# Fitting an antibody to a charged, loop-rich surface of adenosylcobinamide kinase

How does an antibody grip a surface that is already comfortable in water? This site on adenosylcobinamide kinase from Eubacteriales is mostly loops, where glutamates and lysines mingle with prolines, alanines and other nonpolar residues. Any polar group that a binder covers gives up water and needs something in return.

Target sequence: MILIIGGNSQGKLQFAQEMLQIENEMISDGGTCQLEEAFEKPLLNNLHLLISRLKQQGLDPYSFIEQGIENKPEITIICDELGLGVVPIDREERELQELTGRLLCDLARRAAQVYRVHCSIPVKIKG

Starting antibody Fv: VH: QVQLVQSGAEVKKPGASVKVSCKAFGYTFTDYLIHWVRQAPGQGLEWVGWILPHDGITNYAQKFQGRVTMTRDTSISTAYMELSRLRSDDTAVYYCARSDVSVHIFNIWGQGTMVTVSS VL: DIQMTQSPSSVSASVGDRVTIACRASESVRKFLNWYQQRPGKAPQLLIRIASRLQSGVPSRFSGSGSGTDFTLTINSLQPEDFATYYCQQYWRTPLTFGGGTKLEIK

Computed backbone of the complex, before any changes:
């Protein structure tokens, strides 16, 4: 698997599309895709939004994502790095931020390649 | 230049095994998939499977599951495909081909290795 | 498994002709379709990726179109070097599958 991380609106998707020569039809949006189809396309964008949707539906994000990667181990995943700036007041938002952070650490350990994108500048930090 | 160079032709008896090599040049071997595709004489193309050289993870077409083993040696940038319990209908040219990890587009092909299985 | 059907299986045409080759998938592969050219005794070469994107170095007389289940490869102003066999390939799901091929012969 390839993992691409960075802050919101840092150019992660544009980098992934250029690196992989991906058309929009090859992208699952973690915020809007059908949950059962999240890991079927070459690129899954907005993993952090998928995690939020899974929690809201009472599903375990760890088990769901692990199963998805097992079924498509060659997938590219894009996720926002959360936890910069103001700590959320809402308890559920804080818990989601912490969960997302732990999941990203686990994914980074599994990934064959990890890129961090800051202001449209990609840095390969693993691989 | 980016290229894949395969081992030479093989002649085998039914029941034997064959191991074909595919050496990569001009790119980072561990960053791309290696696929194996075969073509029987006068026939079309048939996908056998892929290997990710980084960690050795494989994906085989179910038709070959249990008879094919794909391996690699990252120190010499070489992928291998071994096919066991050979039959006459395994007679084909075996190609290796490169793709990006997440997008299965075969943009670089080896020259092919003829494997002949005859009694 | 996703079955890929090409038609015609062979075609004869003259230099300068327009040729169209069809590829049909047994279920939607969206735009996850490639076209390859194979000359006699040679390995296949990528022509078109993502149904319609020309690979670098491929002449502009080649074009691809379609999505879902129905795809076409078109060769405008056929040249002598275009005699070959053409294959479509889907990569929506494993196993990756190819069409049966279309042999193009120049009159």
């Amino acid at each position: 698997m390839i993992l691409i991380i960075g802050g919101n609106s840092q150019g992660k998707l544009q980098f992934a599309q250029e690196m992989l020569q991906i058309e929009n039809e090859m992208i699952s949006d973690g915020g809007t895709c059908q949950l059962e189809e999240a890991f079927e396309k070459p690129l899954l964008n907005n993993l952090h939004l998928l995690i939020s949707r899974l929690k809201q539906q009472g599903l375990d994000p760890y088990s769901f994502i692990e199963q998805g990667i097992e079924n498509k181990p060659e997938i590219t995943i894009i996720c926002d790095e959360l936890g910069l700036g103001v700590v959320p007041i809402d308890r559920e938002e804080r818990e989601l931020q912490e969960l997302t952070g732990r999941l990203l650490c686990d994914l980074a350990r599994r990934a064959a390649q990890v890129y961090r994108v800051h202001c449209s500048i990609p840095v390969k930090i693993k691989g | 230049q980016v290229q894949l160079v395969q081992s030479g032709a093989e002649v085998k008896k039914p029941g034997a095994s064959v191991k074909v090599s595919c050496k990569a040049f001009g790119y980072t071997f561990t960053d791309y998939l290696i696929h194996w595709v075969r073509q029987a004489p006068g026939q079309g193309l048939e996908w056998v499977g892929w290997i990710l050289p980084h960690d050795g993870i494989t994906n085989y077409a179910q038709k070959f599951q249990g008879r094919v083993t794909m391996t690699r040696d990252t120190s010499i940038s070489t992928a291998y495909m071994e096919l066991s319990r050979l039959r006459s209908d395994d007679t084909a040219v075996y190609y290796c081909a490169r793709s990006d990890v997440s997008v299965h587009i075969f943009n670089i092909w080896g020259q092919g290795t003829m494997v002949t299985v005859s009694s | 498994d996703i079955q890929m059907t090409q038609s015609p299986s062979s075609v004869s045409a003259s230099v300068g002709d327009r040729v169209t080759i069809a590829c049909r998938a047994s279920e939607s592969v969206r735009k996850f379709l490639n076209w390859y050219q194979q000359r006699p005794g040679k390995a296949p070469q990528l022509l078109i990726r993502i149904a319609s994107r020309l690979q670098s170095g491929v002449p502009s007389r080649f074009s691809g179109s379609g999505s879902g289940t129905d795809f076409t490869l078109t060769i405008n102003s056929l040249q002598p070097e275009d005699f070959a066999t053409y294959y479509c390939q889907q990569y929506w799901r494993t196993p990756l599958t190819f069409g049966g091929g279309t042999k193009l012969e120049i009159k």

All structures here are predicted, and each outcome comes from comparing computed interfaces, with nothing measured. Numbering runs sequentially along each chain and follows no antibody scheme. Each mutant is built on, and compared with, the best design so far: the incumbent.

## The heavy-chain CDR3

Heavy-chain V101 rests against target E74. What does one more carbon, V101I, do?

Result: The mutant is predicted to bind better and becomes the incumbent. Isoleucine keeps the contact with target E74 and also reaches target I2, so it probably covers nonpolar surface that valine leaves open.

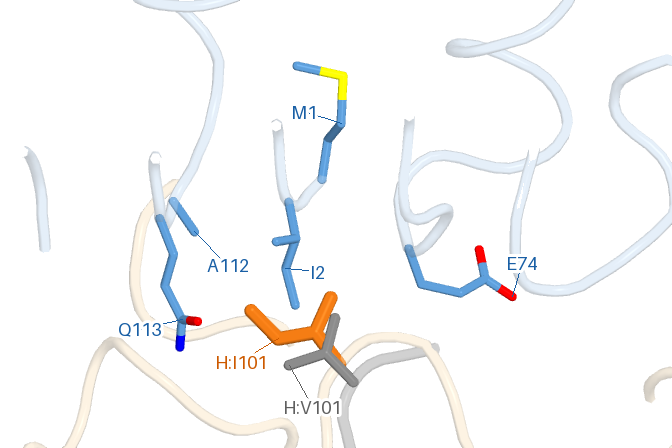
Heavy-chain V101I near target I2 and E74, with the old side chain gray, the new one orange and target residues blue. Dashes in these pictures mark polar contacts in a single prediction; a bond that most other predictions lack is treated as absent in the text.

## The light-chain CDR1

Light-chain F32 lies against target M26 and P42. How does the smaller, polar side chain of F32N fare?

Result: It comes out far behind in the prediction, and the incumbent stays. The antibody cannot be placed reliably, so there are no new contacts to read. An amide is presumably a poor substitute for a ring against methionine and proline.

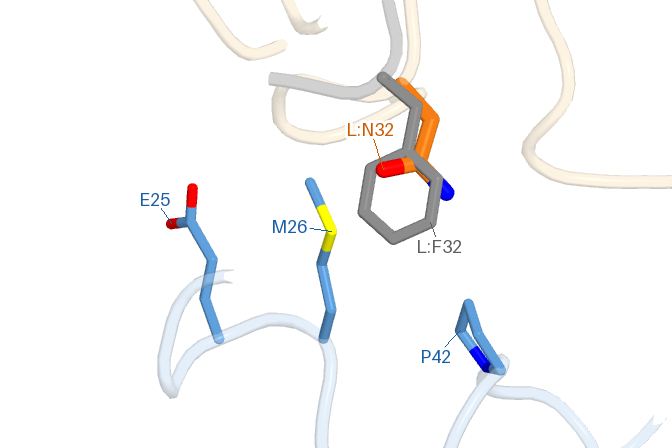
Light-chain F32N with target E25, M26 and P42.

Light-chain R30 sits close to another positive charge, target K41. What happens with the neutral ring of R30Y?

Result: The modelled interface deteriorates, so arginine stays. Tyrosine finds no lasting partner, and light-chain I50 loses touch with target E23. Arginine pairs with target E37 in the starting model, so attraction to nearby acids may outweigh repulsion from the lysine.

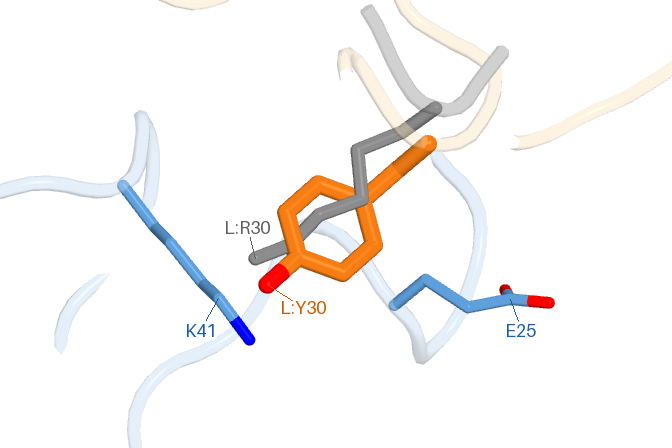
Light-chain R30Y with target E25 and K41.

## Rings in the heavy-chain CDR2 and both CDR3 loops

Heavy-chain H54 touches target A112, heavy-chain H104 lies against target E74, and light-chain Y91 grazes target M26. What follows from heavy-chain H54F/H104Y together with light-chain Y91W?

Result: The modelled interface improves greatly, and all three mutations enter the incumbent. Heavy-chain F54 covers target A111 and A112, while heavy-chain Y104 touches and hydrogen-bonds to target E74. Light-chain W91 meets target P42, and light-chain I50 gains target I22. Broader nonpolar packing is a plausible cause, but this mutant cannot assign credit to any one mutation.

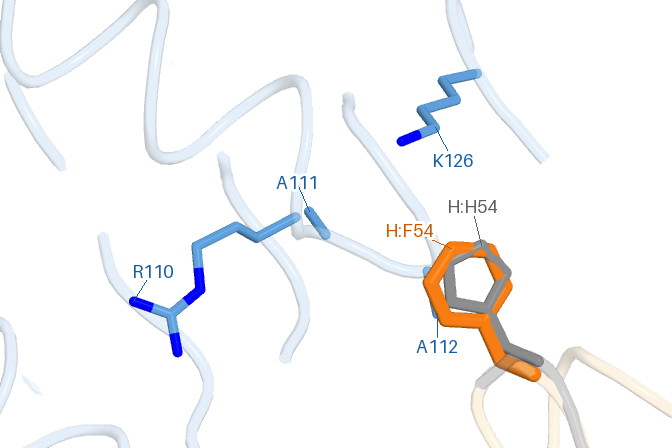
Heavy-chain H54F with target R110, A111, A112 and K126.

## In and around the CDR2 loops

Light-chain R49, a framework residue, hydrogen-bonds to the backbone of target L20 and to target Q21, which it also leans on. What does the shorter amide of R49N do?

Result: This mutant is predicted to bind far worse and is set aside. Asparagine only brushes target Q21, heavy-chain S102 loses target L20, and light-chain I50 loses target I22. Asparagine can donate hydrogen bonds too, but it probably lacks the reach.

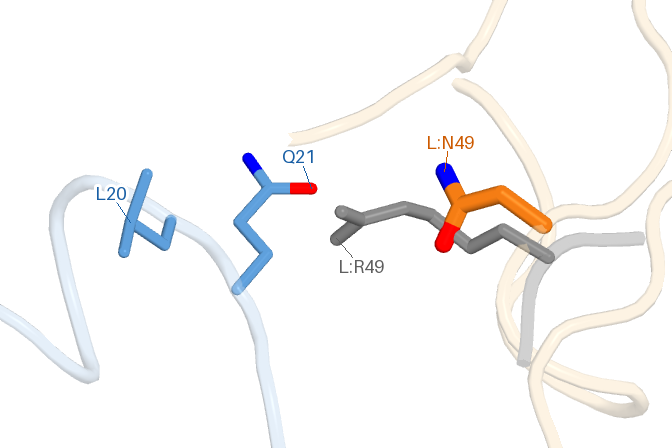
Light-chain R49N with target L20 and Q21.

Light-chain R53, in CDR2, lies along target E23 and forms a salt bridge with it. How does the same substitution, R53N, play out here?

Result: It is predicted to be harmless, with about the same standing, and the incumbent is unchanged. Asparagine hydrogen-bonds to target E23, and light-chain W91 picks up target M26. A neutral polar partner seems to be enough at this position.

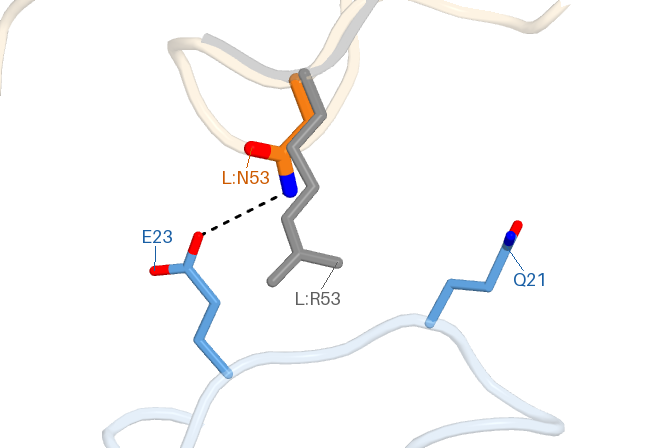
Light-chain R53N with target Q21 and E23.

Heavy-chain L52, in CDR2, grazes target M1. Heavy-chain S102, in CDR3, touches target L20 and hydrogen-bonds to the target backbone at E74 and T76, as well as to the T76 side chain. What if heavy-chain L52I/S102M is combined with light-chain R49N, at the arginine that holds target L20 and Q21?

Result: The combination falls far behind in the prediction and is dropped, with no dependable binding geometry. Methionine lacks serine's hydroxyl and may crowd the target backbone. Yet light-chain R49N is very damaging alone, so the effect of the heavy-chain mutations remains unknown.

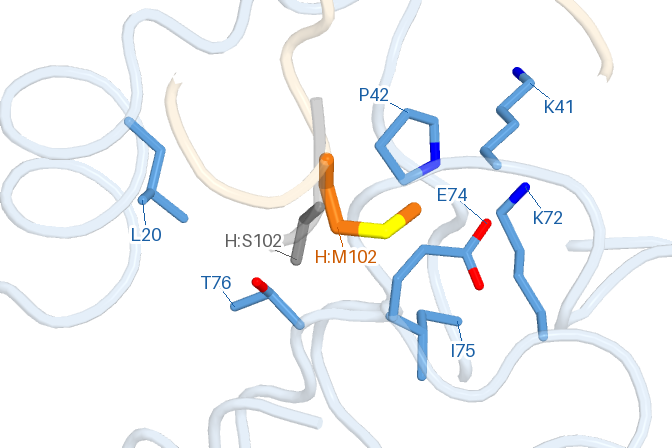
Heavy-chain S102M with target L20, E74, I75 and T76.

What about heavy-chain L52V alone, which shortens the leucine that skims target M1?

Result: Predicted binding is worse, and leucine stays. Valine makes no consistent target contact, and light-chain I50 loses target E23 while light-chain W91 gains target M26. Leucine may help shape its own loop, since so faint a contact hardly explains the loss.

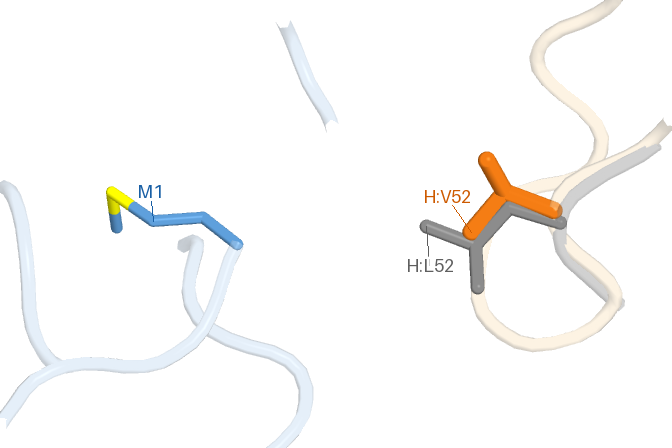
Heavy-chain L52V with target M1.

## The CDR3 loops and their neighbours

Heavy-chain I101 touches target I2 and E74, heavy-chain Y104 touches and hydrogen-bonds to that glutamate, and light-chain W91 rests on target P42. What comes of heavy-chain I101K/Y104K with light-chain W91V?

Result: Together they are predicted to be very harmful, and none is kept. No trustworthy pose emerges. Lysines could in principle pair with the glutamate, but burying charges while removing nonpolar bulk probably costs more than it returns. The individual effects cannot be separated.

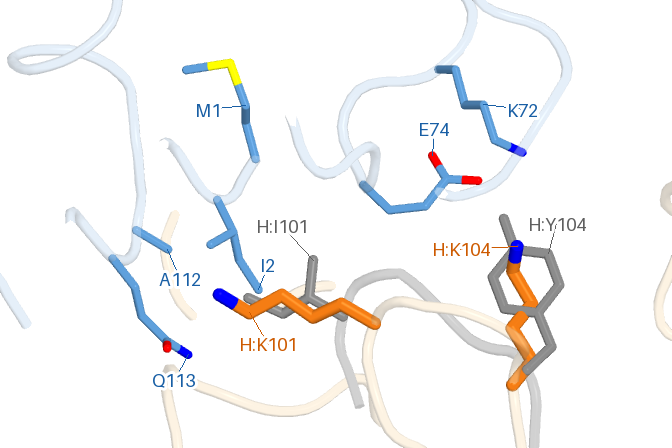
Heavy-chain I101K/Y104K laid onto the incumbent's pose, with target I2, K72 and E74.

Heavy-chain Y104 offers target E74 both a ring and a hydrogen bond. How does the branched hydrocarbon of Y104I compare?

Result: The modelled interface deteriorates sharply, and the incumbent holds. Isoleucine has no stable target contact. Among other shifts, heavy-chain F54 loses target A111, and light-chain K31 gains a salt bridge to target E25. Hydrophobicity alone appears insufficient beside this glutamate.

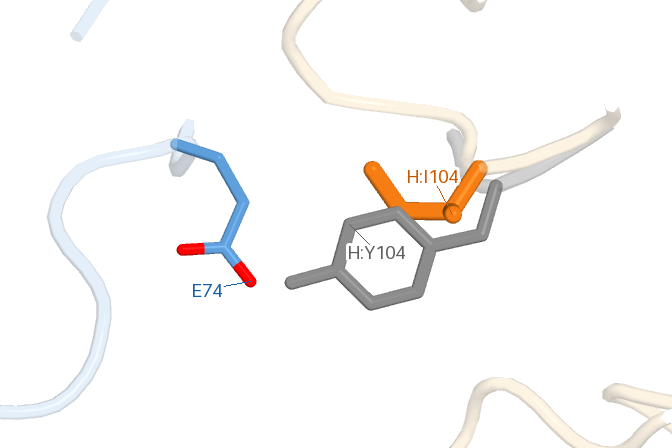
Heavy-chain Y104I with target E74.

In the neighbouring framework, light-chain R49 hydrogen-bonds to target L20 and Q21. What does a small hydroxyl side chain, R49T, do there?

Result: Threonine comes out behind in the prediction and is not kept. It fails to engage the target steadily, and light-chain I50 again loses target I22, although light-chain K31 gains a salt bridge to target E25. Both short polar replacements lose, which suggests that arginine's length matters.

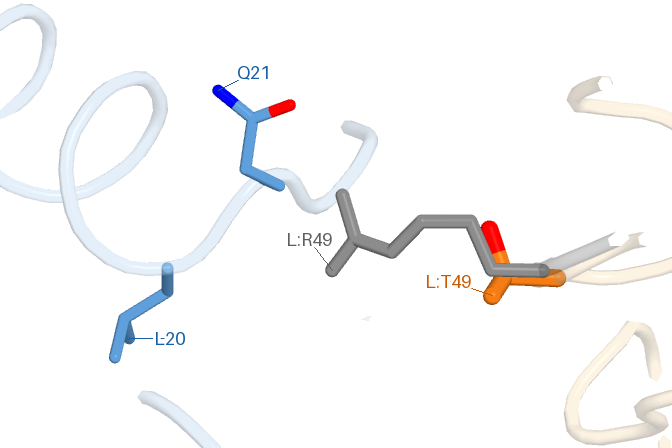
Light-chain R49T with target L20 and Q21.

In the CDR1 loops, heavy-chain L33 brushes target E74, while light-chain K31 pairs with target E23 and touches target E25. Light-chain W92, in CDR3, lies against target K41. How does heavy-chain L33K with light-chain K31Y/W92D fare?

Result: The mutant is predicted to bind much worse and is discarded, with no reliable placement. The new charges look complementary on paper, but may not repay the loss of an existing salt bridge and a large ring. No single mutation can be blamed.

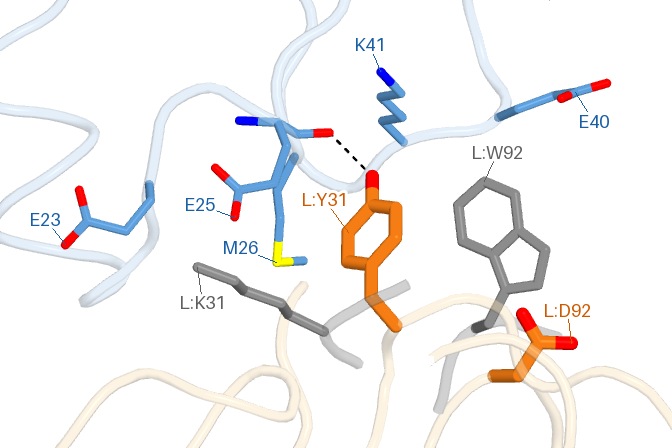
Light-chain K31Y/W92D with target E23, E25, E40 and K41.

Heavy-chain Y104 leans on target E74 and hydrogen-bonds to it. What happens when Y104H restores the starting residue?

Result: Histidine comes out ahead in the prediction and joins the incumbent. It makes the same kinds of contact with target E74, while heavy-chain D31 gains a hydrogen bond to target Q113 and light-chain I50 loses target E23. The smaller ring may fit more easily, though the contacts do not settle why. The earlier large gain therefore appears to come from heavy-chain H54F, light-chain Y91W or both.

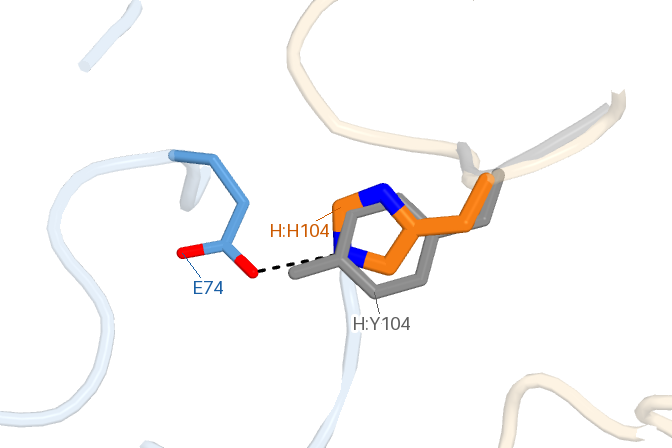
Heavy-chain Y104H with target E74.

## Where the CDR2 loops meet glutamates

Light-chain R53 touches target E23 and pairs with its charge. Does swapping one cation for another, R53K, matter?

Result: The prediction is essentially unchanged, and arginine stays. Lysine preserves both the packing and the salt bridge. Taken with asparagine, this suggests a position that accepts various hydrogen-bond donors.

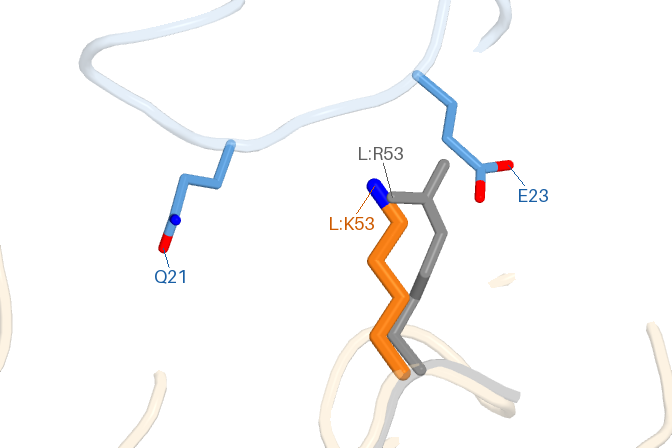
Light-chain R53K with target Q21 and E23.

Heavy-chain W50 lies across target P73 and E74. What does a positive charge, W50K, do here?

Result: The mutation is predicted to be harmful, so tryptophan remains. Lysine does form a salt bridge with target E74, and heavy-chain L33 and V103 gain packing. However, heavy-chain positions 50 and 57 both lose target P73, heavy-chain H104 stops packing against target E74, and heavy-chain D31 loses a hydrogen bond to target Q113. The broad ring seems to be worth more than the ion pair.

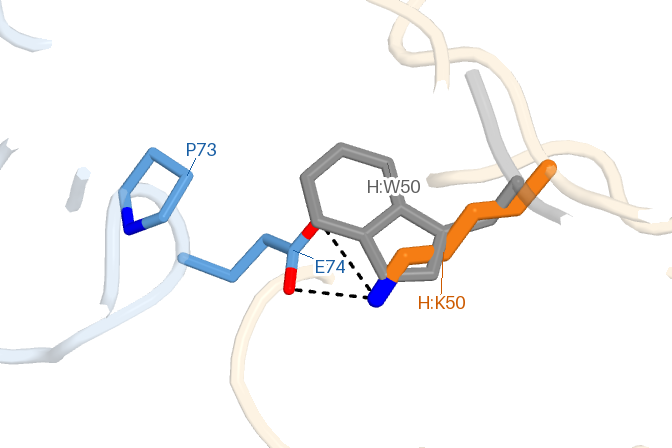
Heavy-chain W50K with target P73 and E74.

## The whole interface

The best design carries heavy-chain H54F/V101I and light-chain Y91W. It is predicted to bind far better than the start, with a confidently modelled interface.

Final sequence: VH: QVQLVQSGAEVKKPGASVKVSCKAFGYTFTDYLIHWVRQAPGQGLEWVGWILPFDGITNYAQKFQGRVTMTRDTSISTAYMELSRLRSDDTAVYYCARSDISVHIFNIWGQGTMVTVSS VL: DIQMTQSPSSVSASVGDRVTIACRASESVRKFLNWYQQRPGKAPQLLIRIASRLQSGVPSRFSGSGSGTDFTLTINSLQPEDFATYYCQQWWRTPLTFGGGTKLEIK

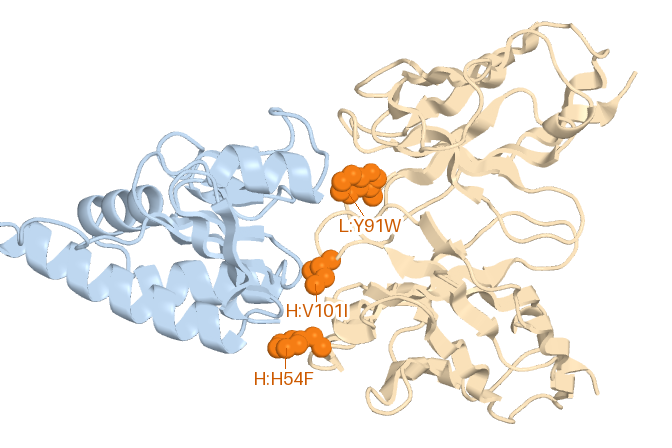
The final complex, with the target pale blue, the binder pale orange and side chains that differ from the start as orange spheres.

So what does this target want? The predictions favor generous cover for its nonpolar patches: heavy-chain I101 on target I2, heavy-chain W50 on target P73, and light-chain F32 on target M26 and P42. They also favor heavy-chain F54 over target A111 and A112 with light-chain W91 on target P42, though these are supported only as a pair.

Among polar contacts, they favor a long arginine at light-chain 49, reaching target L20 and Q21, and a hydrogen-bonding ring at heavy-chain 104 beside target E74, preferably histidine. Heavy-chain S102 bonds to the target backbone but is never tested alone. Light-chain 53 accepts arginine, lysine or asparagine.

The predictions argue against shortening light-chain R49, putting a purely aliphatic residue at heavy-chain 104, or trading a well-packed ring for an amide or a charge, even when a salt bridge results. They also favor keeping light-chain R30 and heavy-chain L52, whose visible contacts understate their apparent value.